Side-chain swaps in a minibinder against a Glycomyces PemK-like, MazF-like toxin

The surface covered by the binder consisted of an alanine-rich helix and the neighbouring strands and loops, which carried larger aromatic and aliphatic side chains. It belonged to a PemK-like, MazF-like toxin from a type II toxin-antitoxin system of Glycomyces. The binder, an 84-residue helical protein, met it mainly with its second and third helices.

Target sequence: MTPAPGQVYRRVERPDSLVVVLSSREDNQRTGWVTVCAYNLTDQVGNLPSAQQLHSIVPAPGYVTWTVHMSVPTSYLRNPIGDVETAALAAARVAMEARFAD

Starting binder sequence: MKKKEFKKEVKKTRKLLEKAKKKGSASILVEALINAIKLKDSAPKKEKKEVAKLINALGEEGVSFEEKAELMEKIIKSLEKAFS

Computed backbone of the complex, before any changes:
């Protein structure tokens, strides 16, 4: 199953680490790679910069941290556990886009 | 959060929007957006839904900075009506 934007996955080598897919399903399928950012559950949040976090109540209460991102092979992602709120995904993509605006 | 704190944060968000417009700054607009999402989560159900739809529209492809600022204005107006 090709990862789609907004889906939250566990990472294979760090199964207690969650990530949110930002890149389109079409590009993920074509390239075999996916751009993700950290998704930190509210009950597992430590000292994270609040100005870099977008709250989502689903799939479990947590934060999309768009400044902590990477591109990995799709095989690094396991079992989607649900989708973040569409507003959180939209805002994360806007925040990522703004990082490249000059 | 309490109604008084909510209203204070809405005013802060409006100041951020005005600053973003003055400077033409996408980064400052994002600061306003982050605050708006937090406020949405504390808003009554009606305003929560309304703000979520506006954020989705703001995130669509081809939406210019000026259009994002206009949508942000609508978001702030909705949050100003919350609890009033």
């Amino acid at each position: 199953m090709t990862p789609a934007p907004g889906q939250v996955y566990r990472r294979v080598e760090r199964p207690d680490s969650l990530v949110v897919v930002l890149s389109s399903r079409e590009d993920n399928q074509r390239t075999g790679w996916v751009t993700v950012c950290a998704y930190n559950l509210t009950d597992q949040v430590g000292n994270l910069p609040s100005a870099q976090q977008l709250h989502s109540i689903v799939p479990a209460p947590g934060y999309v941290t768009w400044t902590v991102h990477m591109s990995v092979p799709t095989s690094y992602l396991r079992n989607p556990i649900g989708d973040v709120e569409t507003a959180a995904l939209a805002a994360a993509r806007v925040a990522m886009e703004a990082r490249f605006a000059d | 959060m309490k109604k008084k704190e909510f209203k204070k944060e809405v005013k802060k968000t409006r100041k951020l929007l005005e600053k973003a417009k003055k400077k033409g700054s996408a980064s400052i607009l994002v600061e306003a957006l982050i605050n708006a999402i937090k406020l949405k989560d504390s808003a009554p159900k009606k305003e929560k839904k309304e703000v979520a739809k506006l954020i989705n529209a703001l995130g669509e492809e081809g939406v210019s900075f000026e259009e994002k600022a206009e949508l942000m204005e609508k978001i702030i107006k909705s949050l100003e009506k919350a609890f009033s």

All structures were computed, and every verdict on binding came from a prediction about the interface, with nothing measured. Each swap was made in the binder and judged against the current lead, which at first was the starting design.

The first design carried L58F, replacing a leucine in the binder's third helix that rested on the target's V94. The mutant was predicted to bind far less avidly than the current lead, and it was set aside. No reliable bound arrangement emerged, so its contacts could not be read. A rigid phenyl ring may have been too bulky for the space beside the valine.

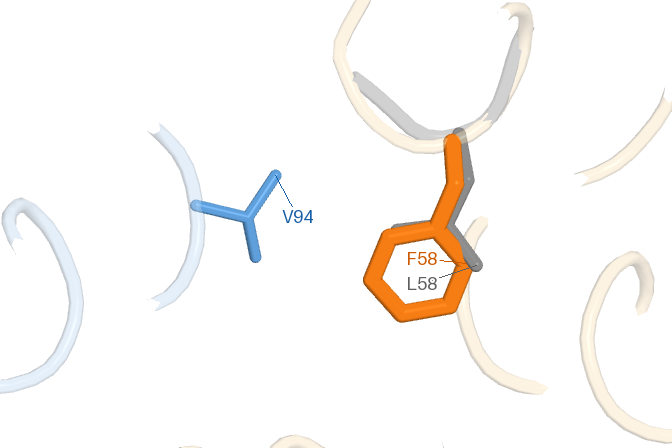
L58F beside target V94, with the old side chain in gray, the new one in orange and the target's residues in blue. Only one of the repeated predictions is pictured each time, with dashes for its possible hydrogen bonds; a bond that most other predictions lack is treated as absent in the text.

I37L changed an isoleucine in the second helix that lay against the target's L54. With this swap applied, binding was presumably enhanced, and the design became the current lead. The leucine kept the contact with L54 and also reached A87 and A88 on the target helix. Leucine branches one carbon farther from the backbone than isoleucine, which probably let the same nonpolar volume settle onto these small side chains.

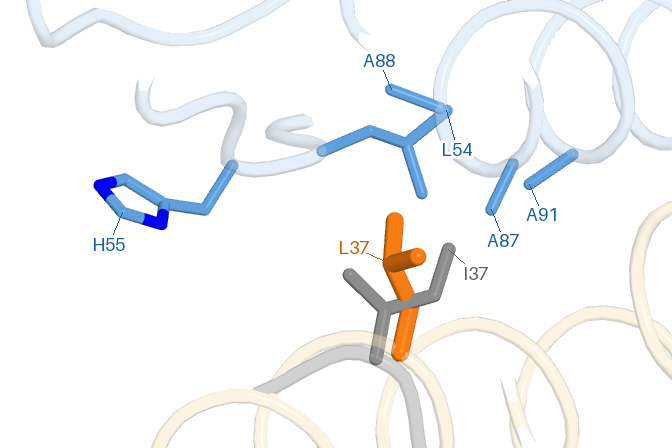
I37L among target L54, H55, A87, A88 and A91.

N56E replaced an asparagine in the third helix that touched the target's T86 and hydrogen-bonded both to that residue and to the backbone of A87. Predicted binding for this variant was on par with that of the current lead, so the swap was not kept. The glutamate still lay against T86 but formed neither hydrogen bond, suggesting that those bonds were dispensable as long as the side chain stayed against the threonine.

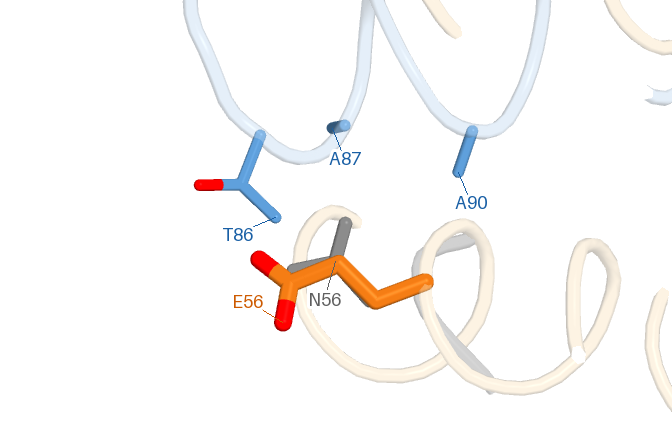
N56E with target T86, A87 and A90.

G59A added a methyl group in the third helix, where the glycine only grazed the target's A90 and V94. The predicted result was a probable wash, and the glycine stayed. The alanine settled on A90 and the binder's D41 gained contact with target I57, but the binder's L58 lost its contact with V94. These gains and losses may have cancelled.

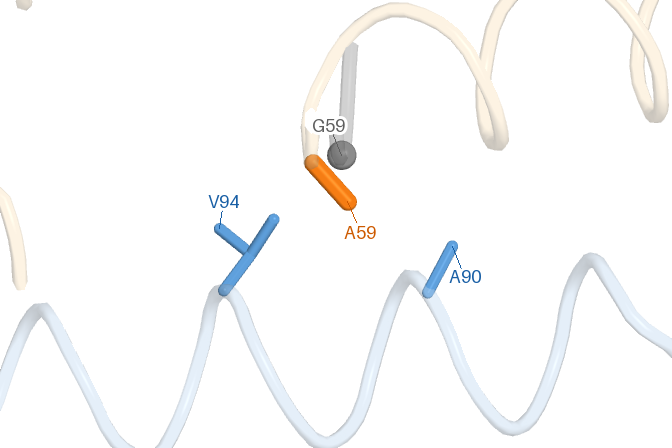
G59A facing target A90 and V94.

G59I put a larger, branched side chain at the same lightly touching glycine. The model suggested that this left affinity far lower than before, and the swap was dropped. The binder could not be placed on the target with confidence. Since alanine had been tolerated, the likely explanation was a gap between the helices that admitted a methyl group but not an isoleucine.

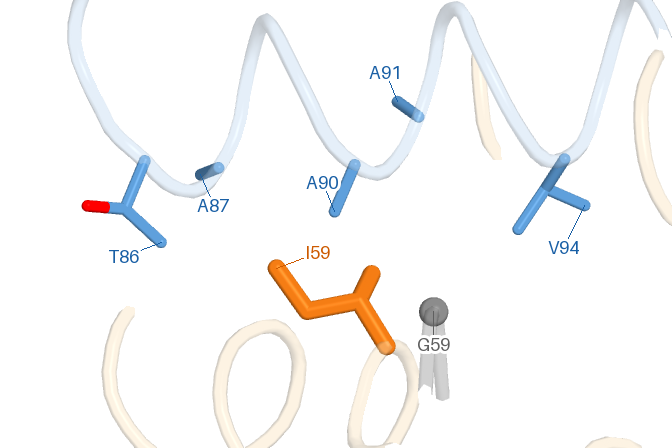
G59I with target T86, A87, A90, A91 and V94.

D41H replaced an aspartate in the second helix that hydrogen-bonded to the target's H55 and sat near the like charge of its E85. The mutant was expected to bind much as the current lead did, and it was not adopted. The histidine bonded to the backbone of H55 and lay against H55 and I57. Removing the apparent repulsion brought no predicted gain, perhaps because nearby charges, such as the binder's K40, already softened it.

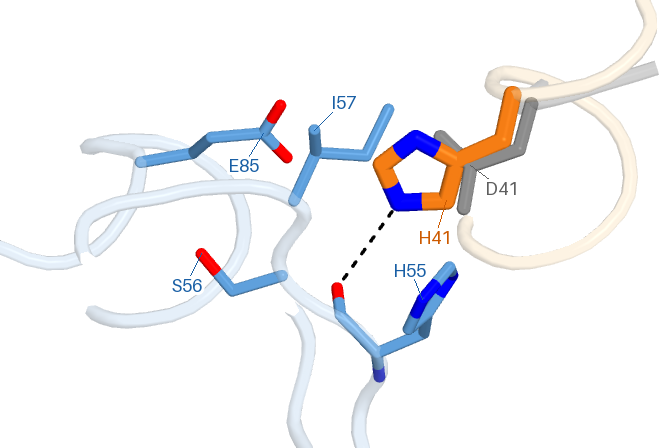
D41H near target H55, S56, I57 and E85.

N56H placed a ring at the asparagine that bonded to the target's T86 and the A87 backbone. With it applied, binding was presumably reduced, and the asparagine remained. The histidine made no hydrogen bonds there and only brushed T86 and A90. Glutamate had lost the same bonds without penalty, so the more likely cost was the ring's failure to sit closely on T86.

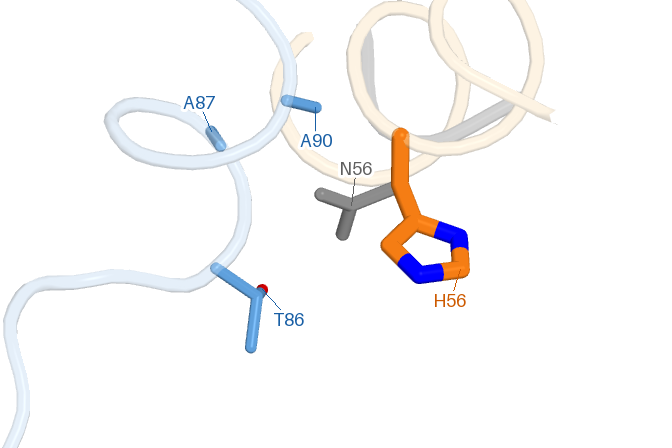
N56H with target T86, A87 and A90.

I34A shortened a side chain in the second helix that pressed against the target's A51, L54 and W66. The variant's computed binding was stronger than that of the current lead, which it replaced. The alanine made only glancing contact with S50, A51, Q53 and L54. Elsewhere, the binder's V30 now reached W66, and its K38 lay against H55 and hydrogen-bonded to Y63. The isoleucine had plausibly acted as a spacer, and trimming it let the helix seat more closely.

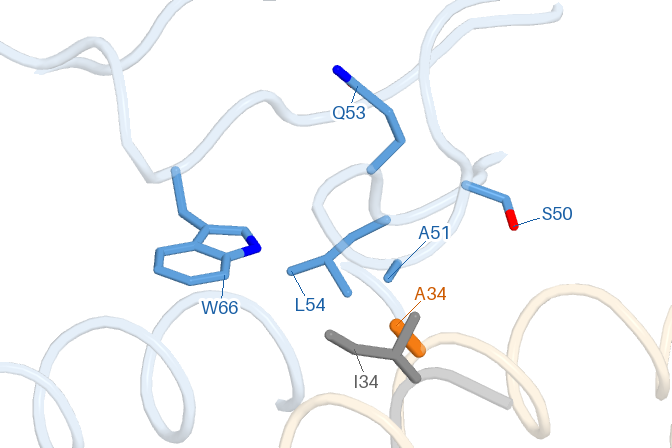
I34A among target S50, A51, Q53, L54 and W66.

L37I restored the original isoleucine in a lead that now carried A34, and in which L37 touched the target's L54, H55, A87 and A88. The prediction was a probable impairment, and leucine was retained. The isoleucine contacted L54, H55 and A91 but missed A87 and A88, while the binder's K38 lost its contacts with H55 and Y63. Leucine was thus favored with either residue at position 34, probably for its reach toward A87 and A88.

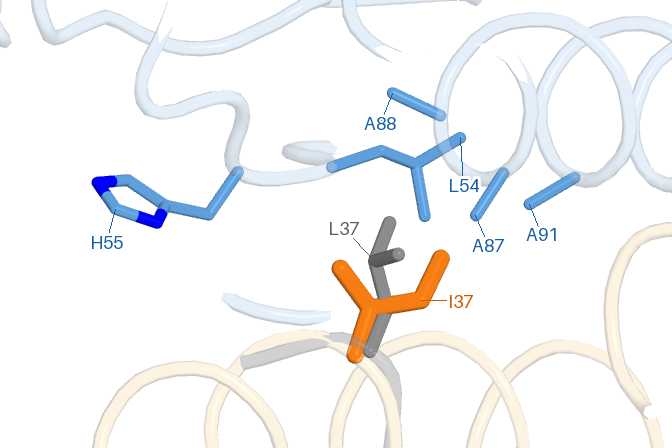
L37I among target L54, H55, A87, A88 and A91.

G59A was then tried in this newer lead, where the glycine again just skimmed the target's A90 and V94. The model suggested that affinity stayed where it was, and the swap was not carried forward. As before, the alanine met A90 while the binder's L58 came away from V94, which looked like an exchange of one small nonpolar contact for another.

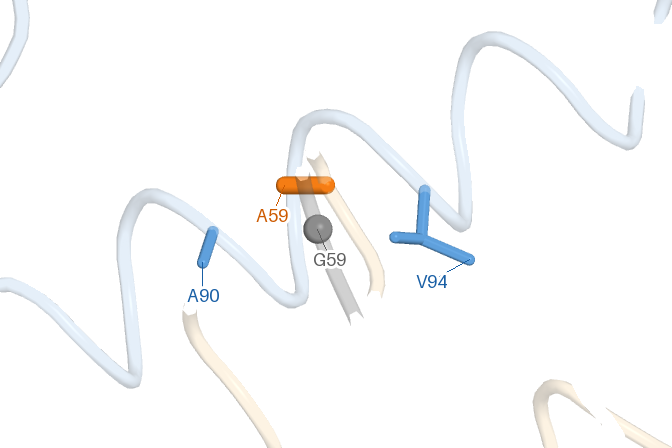
G59A beside target A90 and V94.

L33Y replaced a leucine in the second helix that sat on the target's A91 and V94. The mutant was predicted to bind much less avidly than the current lead and was discarded. It yielded no trustworthy complex. A long aromatic side chain with a polar tip was probably a poor match for this shallow, nonpolar stretch of the target helix.

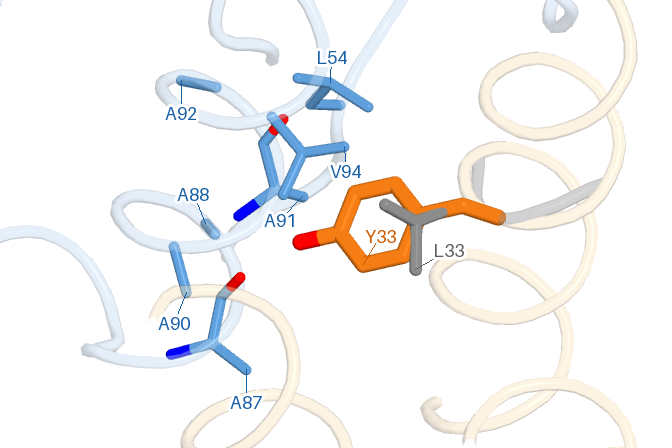
L33Y laid onto the earlier design's pose, with target L54, A87, A88, A90, A91, A92 and V94.

N35E introduced a negative charge in the second helix, at an asparagine that only just reached the target's S50. With this swap applied, binding was presumably maintained, and the lead did not change. The glutamate was equally marginal to S50, as might be expected of a position on the rim whose side chain mostly faced solvent.

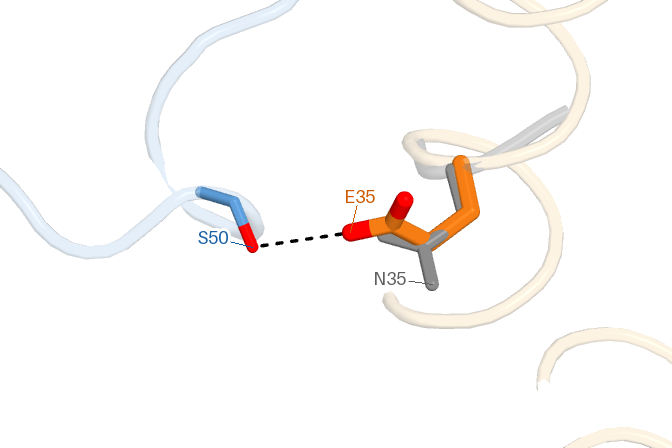
N35E near target S50.

N56H was revisited in the lead containing A34, where the asparagine still touched T86 and bonded to it and to the backbone of the target's A87. The variant's predicted binding was again weaker than that of the current lead, and it was rejected. Once more the histidine merely grazed T86 and A90, supporting the inference that the ring fitted poorly at the start of the target helix.

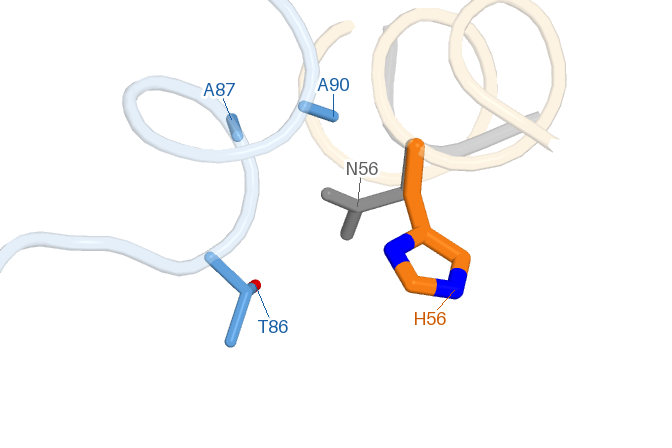
N56H beside target T86, A87 and A90.

L33K put a charged side chain in place of the leucine on the target's A91 and V94. The prediction pointed to a probable severe impairment, so the leucine stayed. No dependable binding position was found. Lysine would have brought a charge against groups unable to compensate for its loss of water. Together with the tyrosine result, this suggested a need for a compact, wholly nonpolar residue.

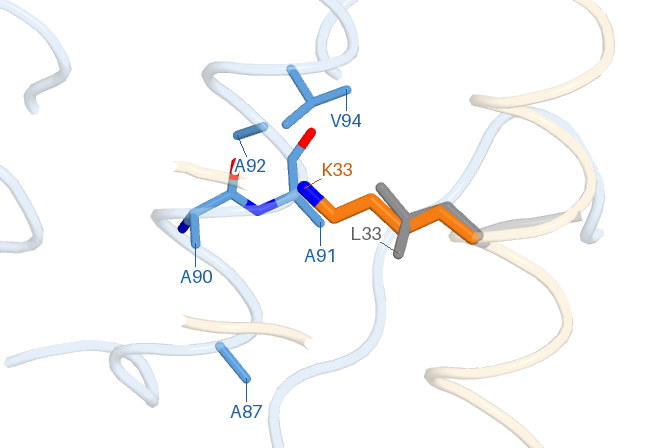
L33K laid onto the earlier design's pose, with target A87, A90, A91, A92 and V94.

A34M lengthened the alanine that lightly touched the target's S50, A51, Q53 and L54. The model suggested that this left affinity lower than before, and alanine was kept. The methionine lay against Q52 and W66, but the binder's V30 lost W66 and its K38 lost H55 and Y63, undoing the contacts gained with I34A. Like isoleucine, methionine appeared to hold the helix away from the target.

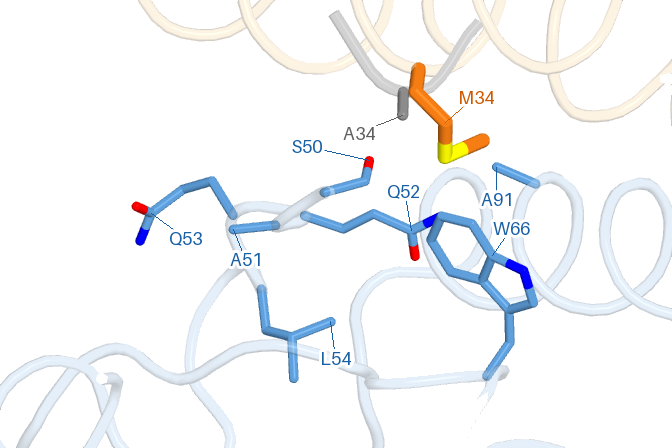
A34M among target S50, A51, Q52, Q53, L54, W66 and A91.

K38G removed the lysine side chain in the second helix that rested on the target's H55 and hydrogen-bonded to Y63. The mutant was expected to bind about as well as the current lead, and it was not adopted. The glycine made no persistent contact with the target. The lysine's contacts therefore seemed to have been more a sign of a well-seated helix than a source of predicted affinity.

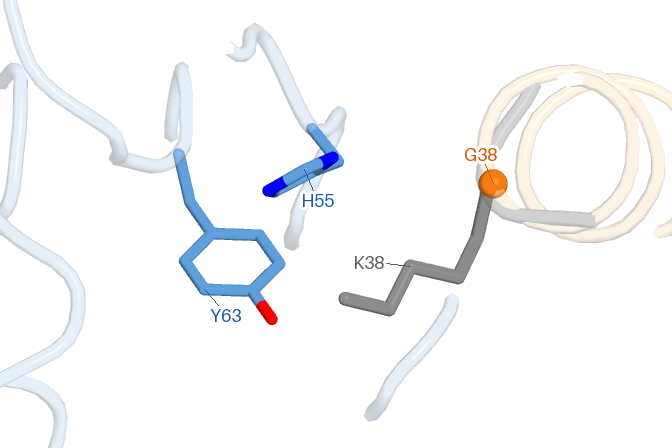
K38G with target H55 and Y63.

The best design overall was I37L+I34A. Its interface was modelled with confidence, and it was predicted to bind far better than the starting design.

Final binder sequence: MKKKEFKKEVKKTRKLLEKAKKKGSASILVEALANALKLKDSAPKKEKKEVAKLINALGEEGVSFEEKAELMEKIIKSLEKAFS

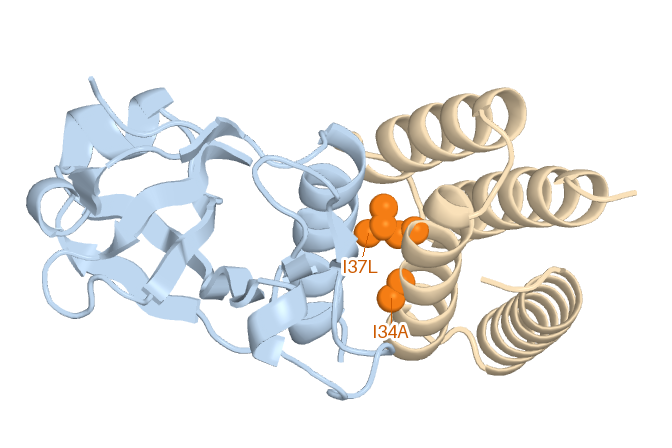
The whole final complex, with the target in pale blue, the binder in pale orange and the side chains that differ from the start as orange spheres.

Against this target, the predictions favored a close fit built from aliphatic side chains of modest size. The binder's L33 and L58 covered the target's A91 and V94, and position 37 did best as a leucine spanning L54, H55, A87 and A88. Position 34 did best as alanine, which apparently let V30 reach the target's W66, and position 59 accepted glycine or alanine. The binder's A26 and I55 lay on target A98 and A87, and its K40 and K68 formed salt bridges with E85 and E97, although these positions, like V30, were never varied.

The polar margin was more forgiving. Binder position 56 accepted asparagine or glutamate, both of which stayed against the target's T86, and the swaps at 35, 38 and 41 made little predicted difference. The predictions argued against aromatic rings at 33 and 58, lysine at 33, isoleucine at 37 or 59, larger side chains at 34 and histidine at 56.